Biochemist: The feature of this site that catches my eye is an exposed phenylalanine near the start of the target's chain, sitting on a helix beside strands and loops. The target is a DUF6968 domain-containing protein from a Gammaproteobacteria bacterium, and the binder is a nanobody. Here are the two chains, each numbered straight through from its first residue rather than by an antibody scheme.

Target sequence: MPTKFKDLTPELPHMDIVVAERALVAESPEGDRTPIQVRIGRPYKVAEKTWTCPLKLDGLGSVSDGLGTDSWSALTVAIGVARQQLKICVEKGARLLCRDDDSEIELDDLFPQF
Starting nanobody: QVQLQESGGGLVQAGGSLRLSCAASERGSIILVMGWFRQGPGKEREFAAAINLLTDKTYYADSVKGRFTISRDNDKNTVYLQMNSLKPDDTAVYYCAALAYNLNSVDPDTRRQIYWGQGTQVTVSS

This is the structural model for those sequences.
Amino acid sequence: MPTKFKDLTPELPHMDIVVAERALVAESPEGDRTPIQVRIGRPYKVAEKTWTCPLKLDGLGSVSDGLGTDSWSALTVAIGVARQQLKICVEKGARLLCRDDDSEIELDDLFPQF
Amino acid sequence: QVQLQESGGGLVQAGGSLRLSCAASERGSIILVMGWFRQGPGKEREFAAAINLLTDKTYYADSVKGRFTISRDNDKNTVYLQMNSLKPDDTAVYYCAALAYNLNSVDPDTRRQIYWGQGTQVTVSS
Repeated sequence: MPTKFKDLTPELPHMDIVVAERALVAESPEGDRTPIQVRIGRPYKVAEKTWTCPLKLDGLGSVSDGLGTDSWSALTVAIGVARQQLKICVEKGARLLCRDDDSEIELDDLFPQF
Repeated sequence: QVQLQESGGGLVQAGGSLRLSCAASERGSIILVMGWFRQGPGKEREFAAAINLLTDKTYYADSVKGRFTISRDNDKNTVYLQMNSLKPDDTAVYYCAALAYNLNSVDPDTRRQIYWGQGTQVTVSS
């Protein structure tokens, strides 16, 4: 499968306004600590019926995004992507800690479900 | 999920023209790029042309530049490949492809996927 086709996507979304952020530490079972910063940017329109919501996950890899048919959907997808990336860390055995005091925080505290 | 339907293939003499069409239907996806790959006899599938549906930027393989033109309908996920000045070396099965963002997936491995059509034969005789 040629990979060039995937390289033709638009540039990753630009984050000029941060609308939400959270600072964490991922601690591996071996005690290795990785600082994590989650930033969600202001959604913006990229095409007639397409919106992007910038998402930056420092410490977890490359920049990501949420796409949707309106600003609500793009934001909601970006939040879901952030949750999934942090869930993967926890499933690999990491503990998520508050950066300020190393208190442990659960995914459901970061992403409440009502 | 994306389904692609190609049409427009056939037999043409060298120097002739054909126009391929590809219509995409999607559920729960935003199509980001559509394009065409081709596979000639005994060859690997190769890129021919693509259009970014968000920006309308177009891309061509060197072997088809100046002869092939990709375009799209404004309000539909339908793309066209106008093939002019056809050569016997252009003989191939032409596959429509779409890169889609799956709105129902937050998994990095499945959030962006490529979908393929069934292919349409183009034969250029000398």

What holds them together, and how do we know?

Structural biologist: We don't know, strictly: every structure and every outcome we discuss is computed, and no binding measurement stands behind any of it. In the model, that phenylalanine is F5 of the target, and the binder's V33, F37, A50, A97, L99 and I114 crowd around it. Binder Y59, F47 and N52 meet target L8. Further along, binder Y101, R111 and R112 reach the polar stretch at S64 and D65, while I30, L32 and L54 cover target residues such as A47, T50 and L67. This starting design is our first baseline.

Biochemist: Let's begin beside F5, in CDR3. Would you expect L99→V to loosen this binder's hold on the target?

Structural biologist: No, the predicted hold is unchanged. L99 rests on target F5 and K6, and V99 rests on the same two. Both side chains are greasy, so the slightly smaller one probably still suffices here. The baseline stays as it was.

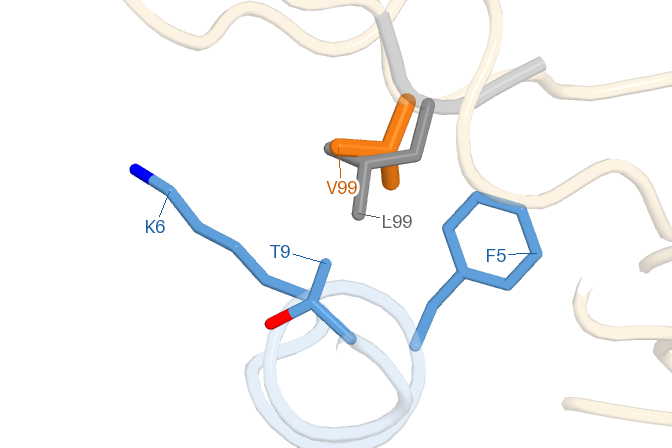
Close-up of L99→V, with the old side chain in gray, the new one in orange and target residues F5, K6 and T9 in blue. Throughout, dashed lines are the polar contacts of just the one model drawn; some don't hold up in repeat predictions, and the text doesn't count them.

Biochemist: Now CDR1, over the target's strands. How would you characterise the impact of I30→L on the bound state?

Structural biologist: The bound state is unaltered, by prediction. I30 covers target T50, L67 and G68, whereas L30 keeps only G68, and binder Y101 loses its packing on G66. That looks like a loss on paper, so the contacts don't explain the even result. The baseline is kept.

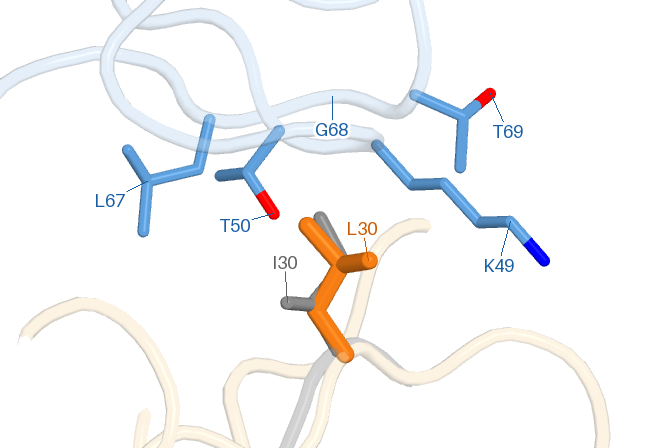
Close-up of I30→L, with target residues K49, T50, L67, G68 and T69.

Biochemist: R112 in CDR3 faces an acid on the target. I'd be thankful if you could tell me whether the R112→Q mutant is predicted to lose or gain affinity relative to the baseline.

Structural biologist: Neither gain nor loss is predicted. R112 forms a salt bridge with target D65; Q112 has no charge to pair and only grazes T9 and S64. Perhaps the salt bridge repays little more than the cost of stripping water from two charged groups. Elsewhere, binder P108 picks up target I88 and Y101 lets go of G66. The baseline doesn't move.

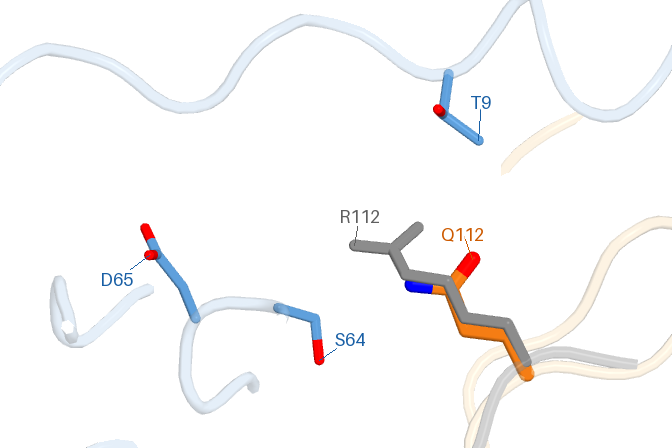
Close-up of R112→Q, with target residues T9, S64 and D65.

Biochemist: If the A98→P mutant were made, also in CDR3, would it lose grip on the target?

Structural biologist: Yes, its grip is predicted to loosen severely. A98 itself does little, just brushing target F5, but with P98 the model no longer settles on a trustworthy placement. Proline restricts the backbone, so the likely trouble is the shape of the loop rather than a lost contact. The baseline stands.

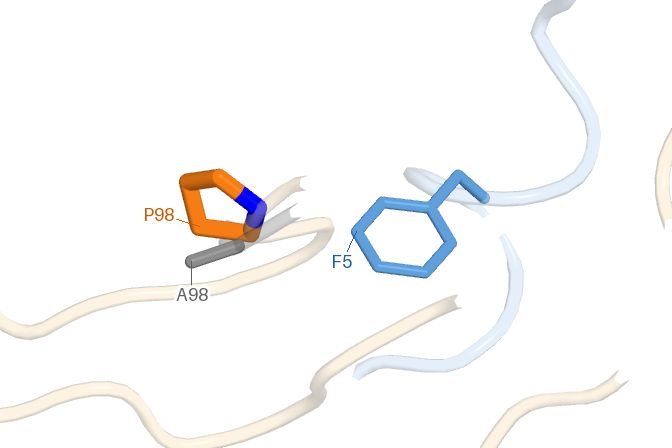
Close-up of A98→P, the mutant laid onto the earlier design's pose, with target residue F5.

Biochemist: Over to CDR2, where Y59 sits by target L8. Which direction does binding move with Y59→N?

Structural biologist: Nowhere; the prediction stays flat. Y59 packs against L8, and the smaller N59 still does. The neighbours shift: binder F47 gains K4 and F5 and K57 gains L8, while L99 and I114 both lose K6. Those gains and losses may roughly cancel. We keep the baseline, tyrosine included.

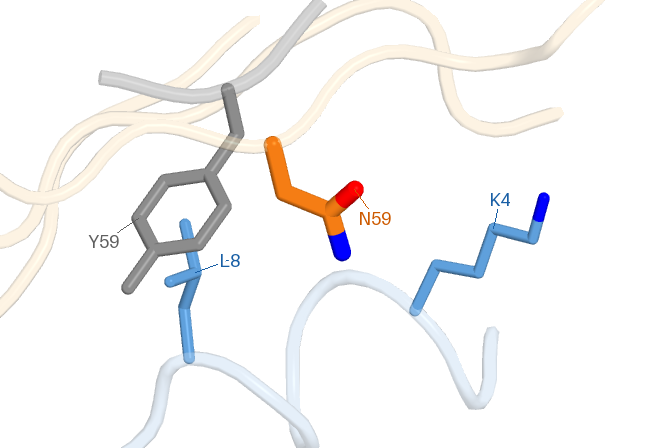
Close-up of Y59→N, with target residues K4 and L8.

Biochemist: Same position, but longer and positively charged. Would you expect Y59→R to loosen this binder's hold?

Structural biologist: No, the hold is again predicted to be unchanged. R59 still lies against target L8, and binder P108 gains a contact with I88. Arginine has a long hydrocarbon stretch, which can plausibly cover a leucine while the charged end stays in water. The baseline remains.

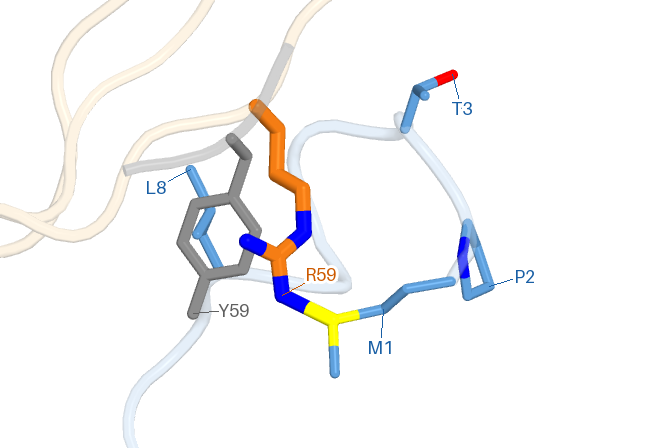
Close-up of Y59→R, with target residues M1, P2, T3 and L8.

Biochemist: N52, also in CDR2, offers a polar side chain to the same stretch. How would you characterise the impact of N52→A on the bound state?

Structural biologist: The bound state is unaltered in the prediction. The side chain of N52 hydrogen-bonds to the backbone of target L8; A52 cannot, and merely grazes that residue. Binder P108 gains I88, which may or may not compensate. As modelled, this hydrogen bond isn't essential by itself. The swap isn't carried forward.

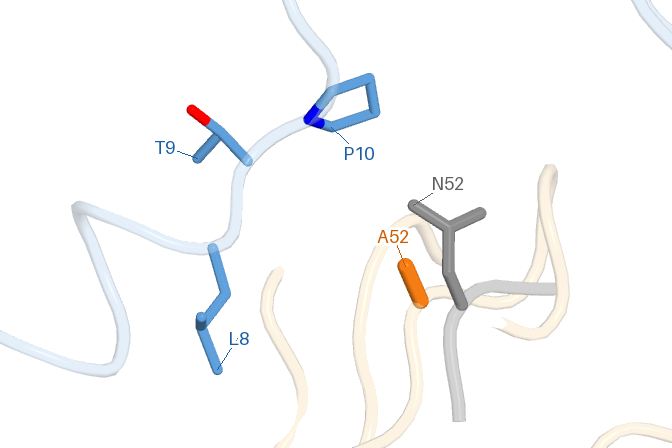
Close-up of N52→A, with target residues L8, T9 and P10.

Biochemist: Back to position 59, this time with an acid. Does the Y59→E mutant lose or gain predicted affinity relative to the baseline?

Structural biologist: It loses affinity, and the predicted drop is large. Tyrosine's packing on target L8 has no dependable replacement, because the model finds no pose it trusts. Glutamate brings a negative charge with less hydrocarbon than arginine to lay over the leucine, which may be why R59 and N59 are tolerated and E59 isn't. That is only a partial answer, since lysines K4 and K6 are nearby. Tyrosine stays.

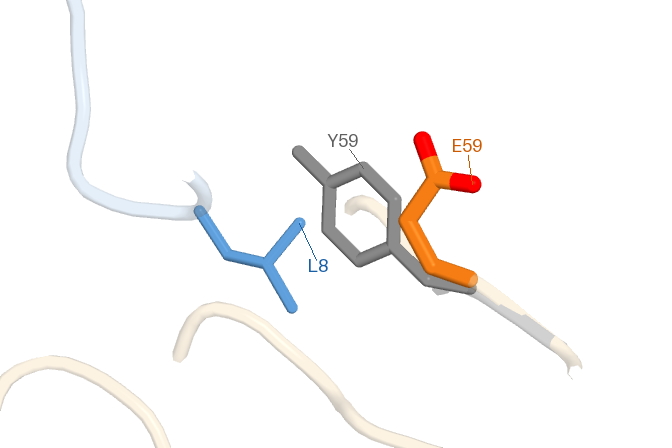
Close-up of Y59→E, the mutant laid onto the earlier design's pose, with target residue L8.

Biochemist: G35 lies at the end of CDR1, close to F5. If the G35→L mutant were made, would it lose grip on the target?

Structural biologist: Yes, its grip is expected to loosen drastically. G35 has no side chain and just grazes target F5. With L35, a reliable placement disappears. The simplest inference is that there is no room for the added bulk. The baseline keeps its glycine.

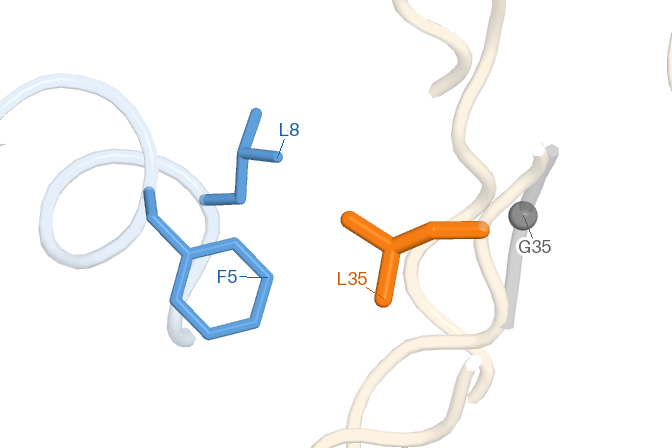
Close-up of G35→L, with target residues F5 and L8.

Biochemist: Perhaps an aromatic ring could stack with F5 instead. Which direction does binding move with G35→F?

Structural biologist: Downward, and again by a large predicted margin. The slight touch on target F5 isn't turned into a stacking interaction; no convincing pose emerges at all. Phenylalanine is bulkier still than leucine, so crowding remains the likeliest reason. Glycine is retained.

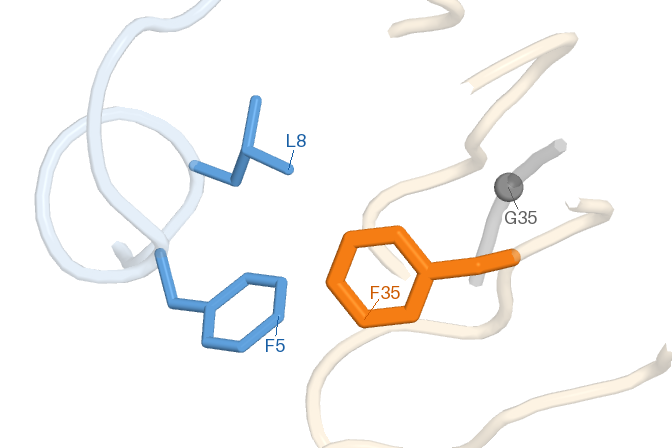
Close-up of G35→F, with target residues F5 and L8.

Biochemist: L54 in CDR2 reaches toward the target's strands. Would you expect L54→Q to loosen the hold?

Structural biologist: Yes, it plainly loosens, according to the prediction. L54 packs on target A47 and T50, and with Q54 the model loses confidence in where the binder sits. Glutamine is about as long as leucine but polar, so it probably pays a price for being buried beside A47. The baseline holds.

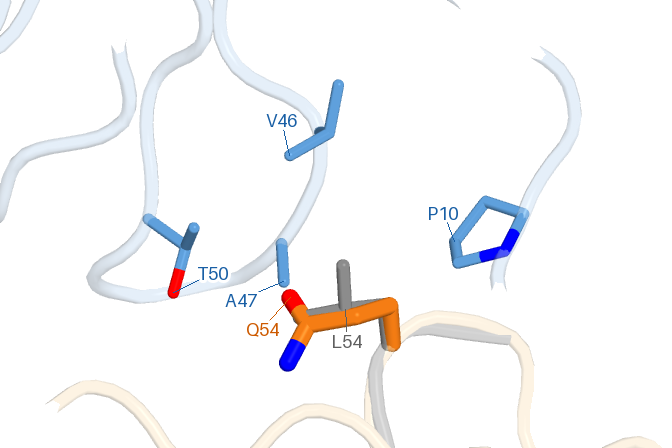
Close-up of L54→Q, the mutant laid onto the earlier design's pose, with target residues P10, V46, A47 and T50.

Biochemist: R111 in CDR3 sits near S64 and V81. How would you characterise the impact of R111→F on the bound state?

Structural biologist: The bound state is destabilised, by a clear predicted margin. R111 hydrogen-bonds to target S64 and lies along V81. F111 cannot make that hydrogen bond, and no confident placement results. A purely greasy ring seems a poor match for a spot with a polar side. Arginine stays for now.

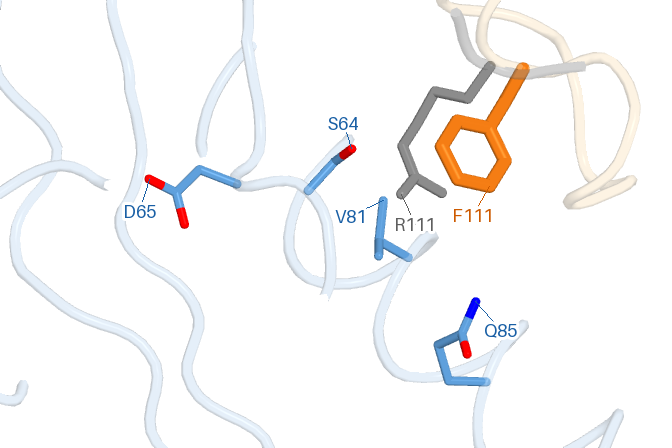
Close-up of R111→F, with target residues S64, D65, V81 and Q85.

Biochemist: Then what about a polar side chain without the charge? Does the R111→Q mutant lose or gain predicted affinity relative to the baseline?

Structural biologist: It gains affinity, clearly, in the prediction. Curiously, the contacts look thinner: Q111 only skims target V77 and V81, the hydrogen bond to S64 is gone, L32 loses L67 and Y101 loses G66. One possible reason is that glutamine stays polar without arginine's cost of burying a charge, but the contacts alone don't account for the gain. This mutant becomes the new baseline.

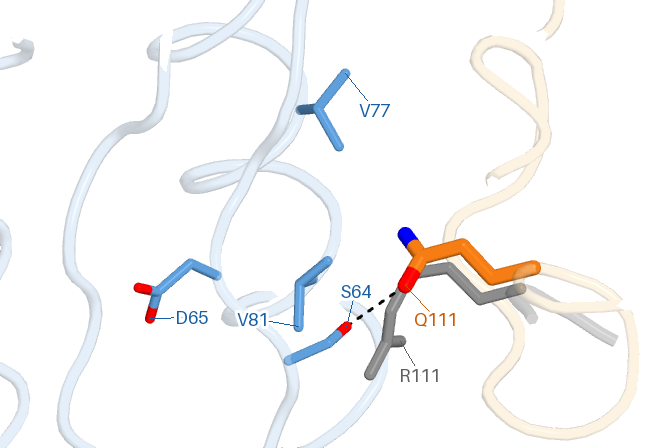
Close-up of R111→Q, with target residues S64, D65, V77 and V81.

Biochemist: With Q111 in place, back to position 54 and a much larger side chain. If the L54→W mutant were made, would it lose grip on the target?

Structural biologist: Yes, its grip is predicted to loosen plainly. In this baseline L54 packs on target P10 and T50. W54 touches those two and adds V46 and L67, yet binder I30 loses G68. More contact isn't better here; the big ring probably strains its surroundings to fit. Leucine stays, and so does the Q111 baseline.

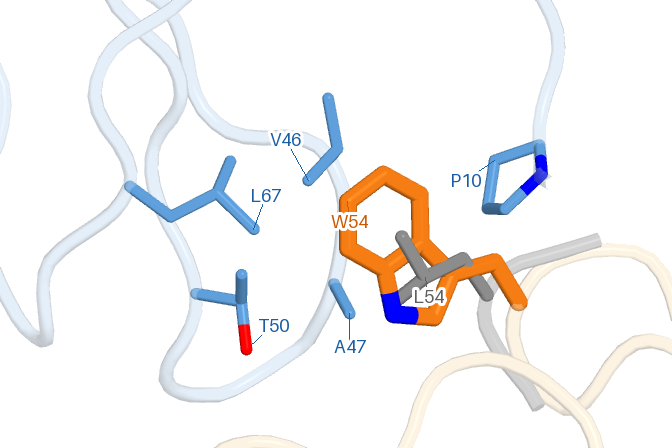
Close-up of L54→W, with target residues P10, V46, A47, T50 and L67.

Biochemist: L103 is in CDR3, near G68 and T69. Which direction does binding move with L103→M?

Structural biologist: Upward, by a clear predicted step. L103 only skims target L67, G68, T69 and V77, while M103 packs properly on G68 and T69. Methionine is longer and more flexible, which plausibly lets it settle onto that surface. The baseline now carries Q111 and M103.

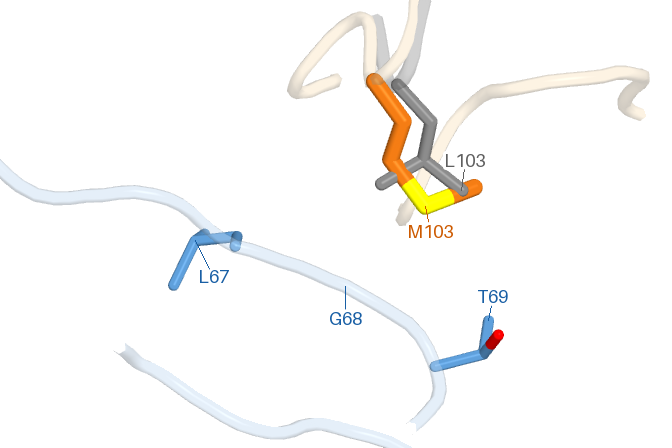
Close-up of L103→M, with target residues L67, G68 and T69.

Biochemist: Next along CDR3 is P108, by the helix that holds V81. Would you expect P108→L to loosen this binder's hold on the target?

Structural biologist: No, it tightens it, again clearly, in the prediction. Yet P108 and L108 pack on the same two target residues, V81 and Q85, so the contact list doesn't explain the gain. Leucine's greasy, more flexible side chain may simply fit better against V81. L108 joins Q111 and M103 in the baseline.

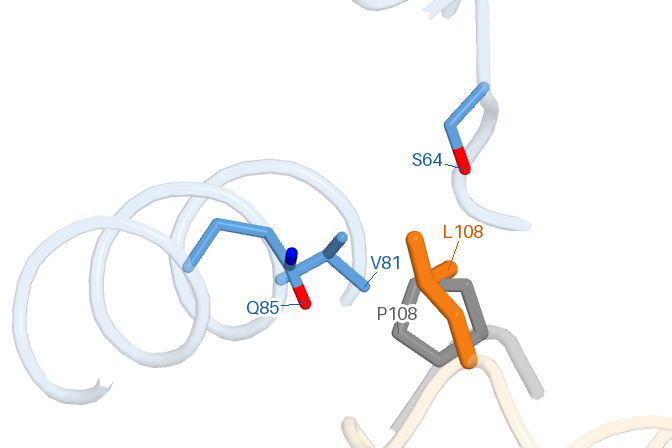
Close-up of P108→L, with target residues S64, V81 and Q85.

Biochemist: In CDR1, L32 faces L67. How would you characterise the impact of L32→V on the bound state?

Structural biologist: The bound state is destabilised, plainly so in the prediction. L32 packs on target L67; V32 gives that up and rests on P10 instead. Valine is shorter, so it likely can't fill the space beside L67 as well. The baseline keeps leucine.

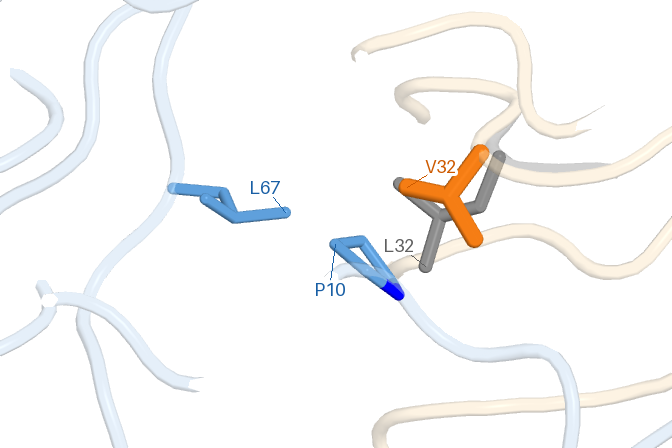
Close-up of L32→V, with target residues P10 and L67.

Biochemist: Y101 seems to do several jobs at once. Does the Y101→D mutant lose or gain predicted affinity relative to the baseline?

Structural biologist: It loses affinity, and by a large predicted margin. The side chain of Y101 hydrogen-bonds to the backbone of target D65 and L67, and its ring packs on G66, L67 and V77. D101 retains only the packing on L67. Some neighbours gain contacts, including Q111 with S64, but I30, L54 and L99 each lose one. Losing the ring, and placing an acid near D65, probably outweighs those gains. Tyrosine stays.

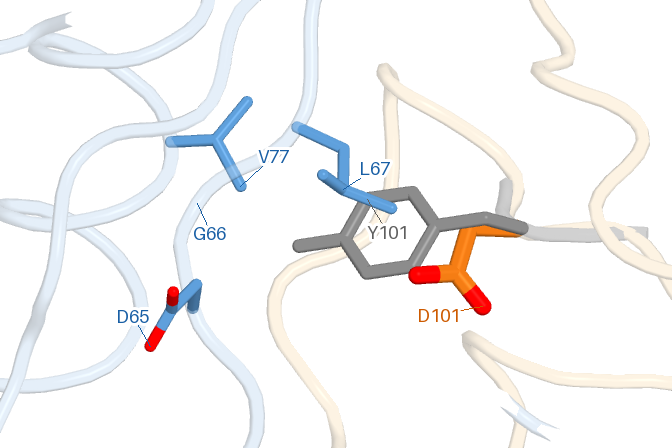
Close-up of Y101→D, with target residues D65, G66, L67 and V77.

Biochemist: A50 in CDR2 looks small for a spot beside F5 and L8. If the A50→L mutant were made, would it lose grip on the target?

Structural biologist: Yes, its grip is predicted to loosen plainly. A50 grazes target F5 and L8, and L50 packs on both, so the local contact improves. But L99 loses K6, Y101 loses G66 and L108 loses V81, though Q111 gains S64. The extra bulk probably pushes the rest of the interface out of place. The baseline is unchanged.

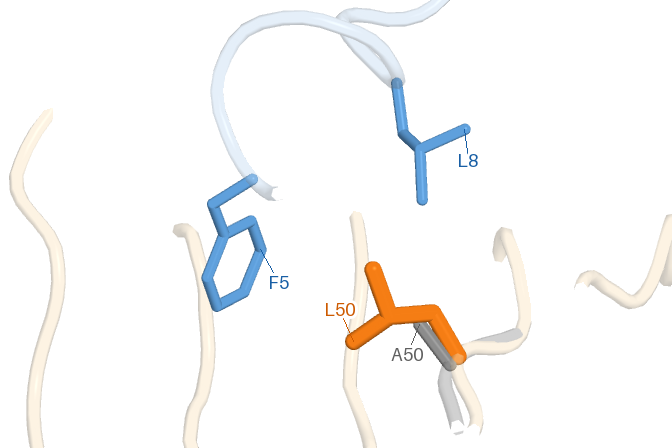
Close-up of A50→L, with target residues F5 and L8.

Biochemist: So which design are we left with?

Structural biologist: The one carrying R111→Q, L103→M and P108→L, predicted to bind far better than the start. Each swap was judged singly, though the later two were tested with the earlier ones already present.

Final design: QVQLQESGGGLVQAGGSLRLSCAASERGSIILVMGWFRQGPGKEREFAAAINLLTDKTYYADSVKGRFTISRDNDKNTVYLQMNSLKPDDTAVYYCAALAYNMNSVDLDTQRQIYWGQGTQVTVSS

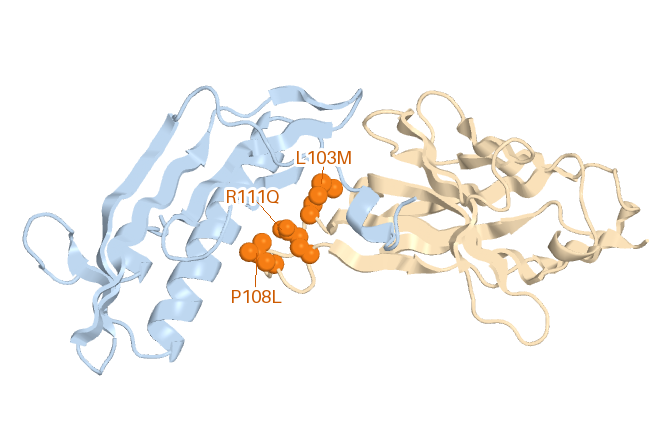
The whole final complex, with the target in pale blue, the binder in pale orange and the side chains that differ from the start as orange spheres.

Biochemist: What, then, does this target want from a binder?

Structural biologist: Around target F5 and L8, the predictions favor modest greasy side chains and close fit. At 99, leucine and valine serve equally. Position 50 prefers alanine to leucine, and 35 wants glycine, since both larger residues tried there fail badly. Position 98 shouldn't be proline. Position 59 accepts tyrosine, asparagine or arginine, but not glutamate.

Over the strands, 32 and 54 favor leucine: valine is too little at 32, while at 54 glutamine is too polar and tryptophan probably too big. Position 30 takes isoleucine or leucine.

In CDR3, Y101 appears to be the anchor, combining an aromatic ring with hydrogen bonds to the target's backbone, though only aspartate was tried against it. Near V81, position 111 favors uncharged, polar glutamine over arginine or phenylalanine, and 108 favors leucine over proline. Methionine suits 103, beside G68 and T69.

Biochemist: And the polar contacts that look so important?

Structural biologist: Be careful with those. Removing the R112 salt bridge to D65, or the N52 hydrogen bond to L8, changes nothing in the predictions, although both remain in the final design. The broader lesson is that counting contacts misleads: W54 and L50 add local packing and are predicted to be worse, while Q111 gives contacts up and is predicted to be better. Fit across the whole interface seems to matter more, and only an experiment could tell us whether any of this holds.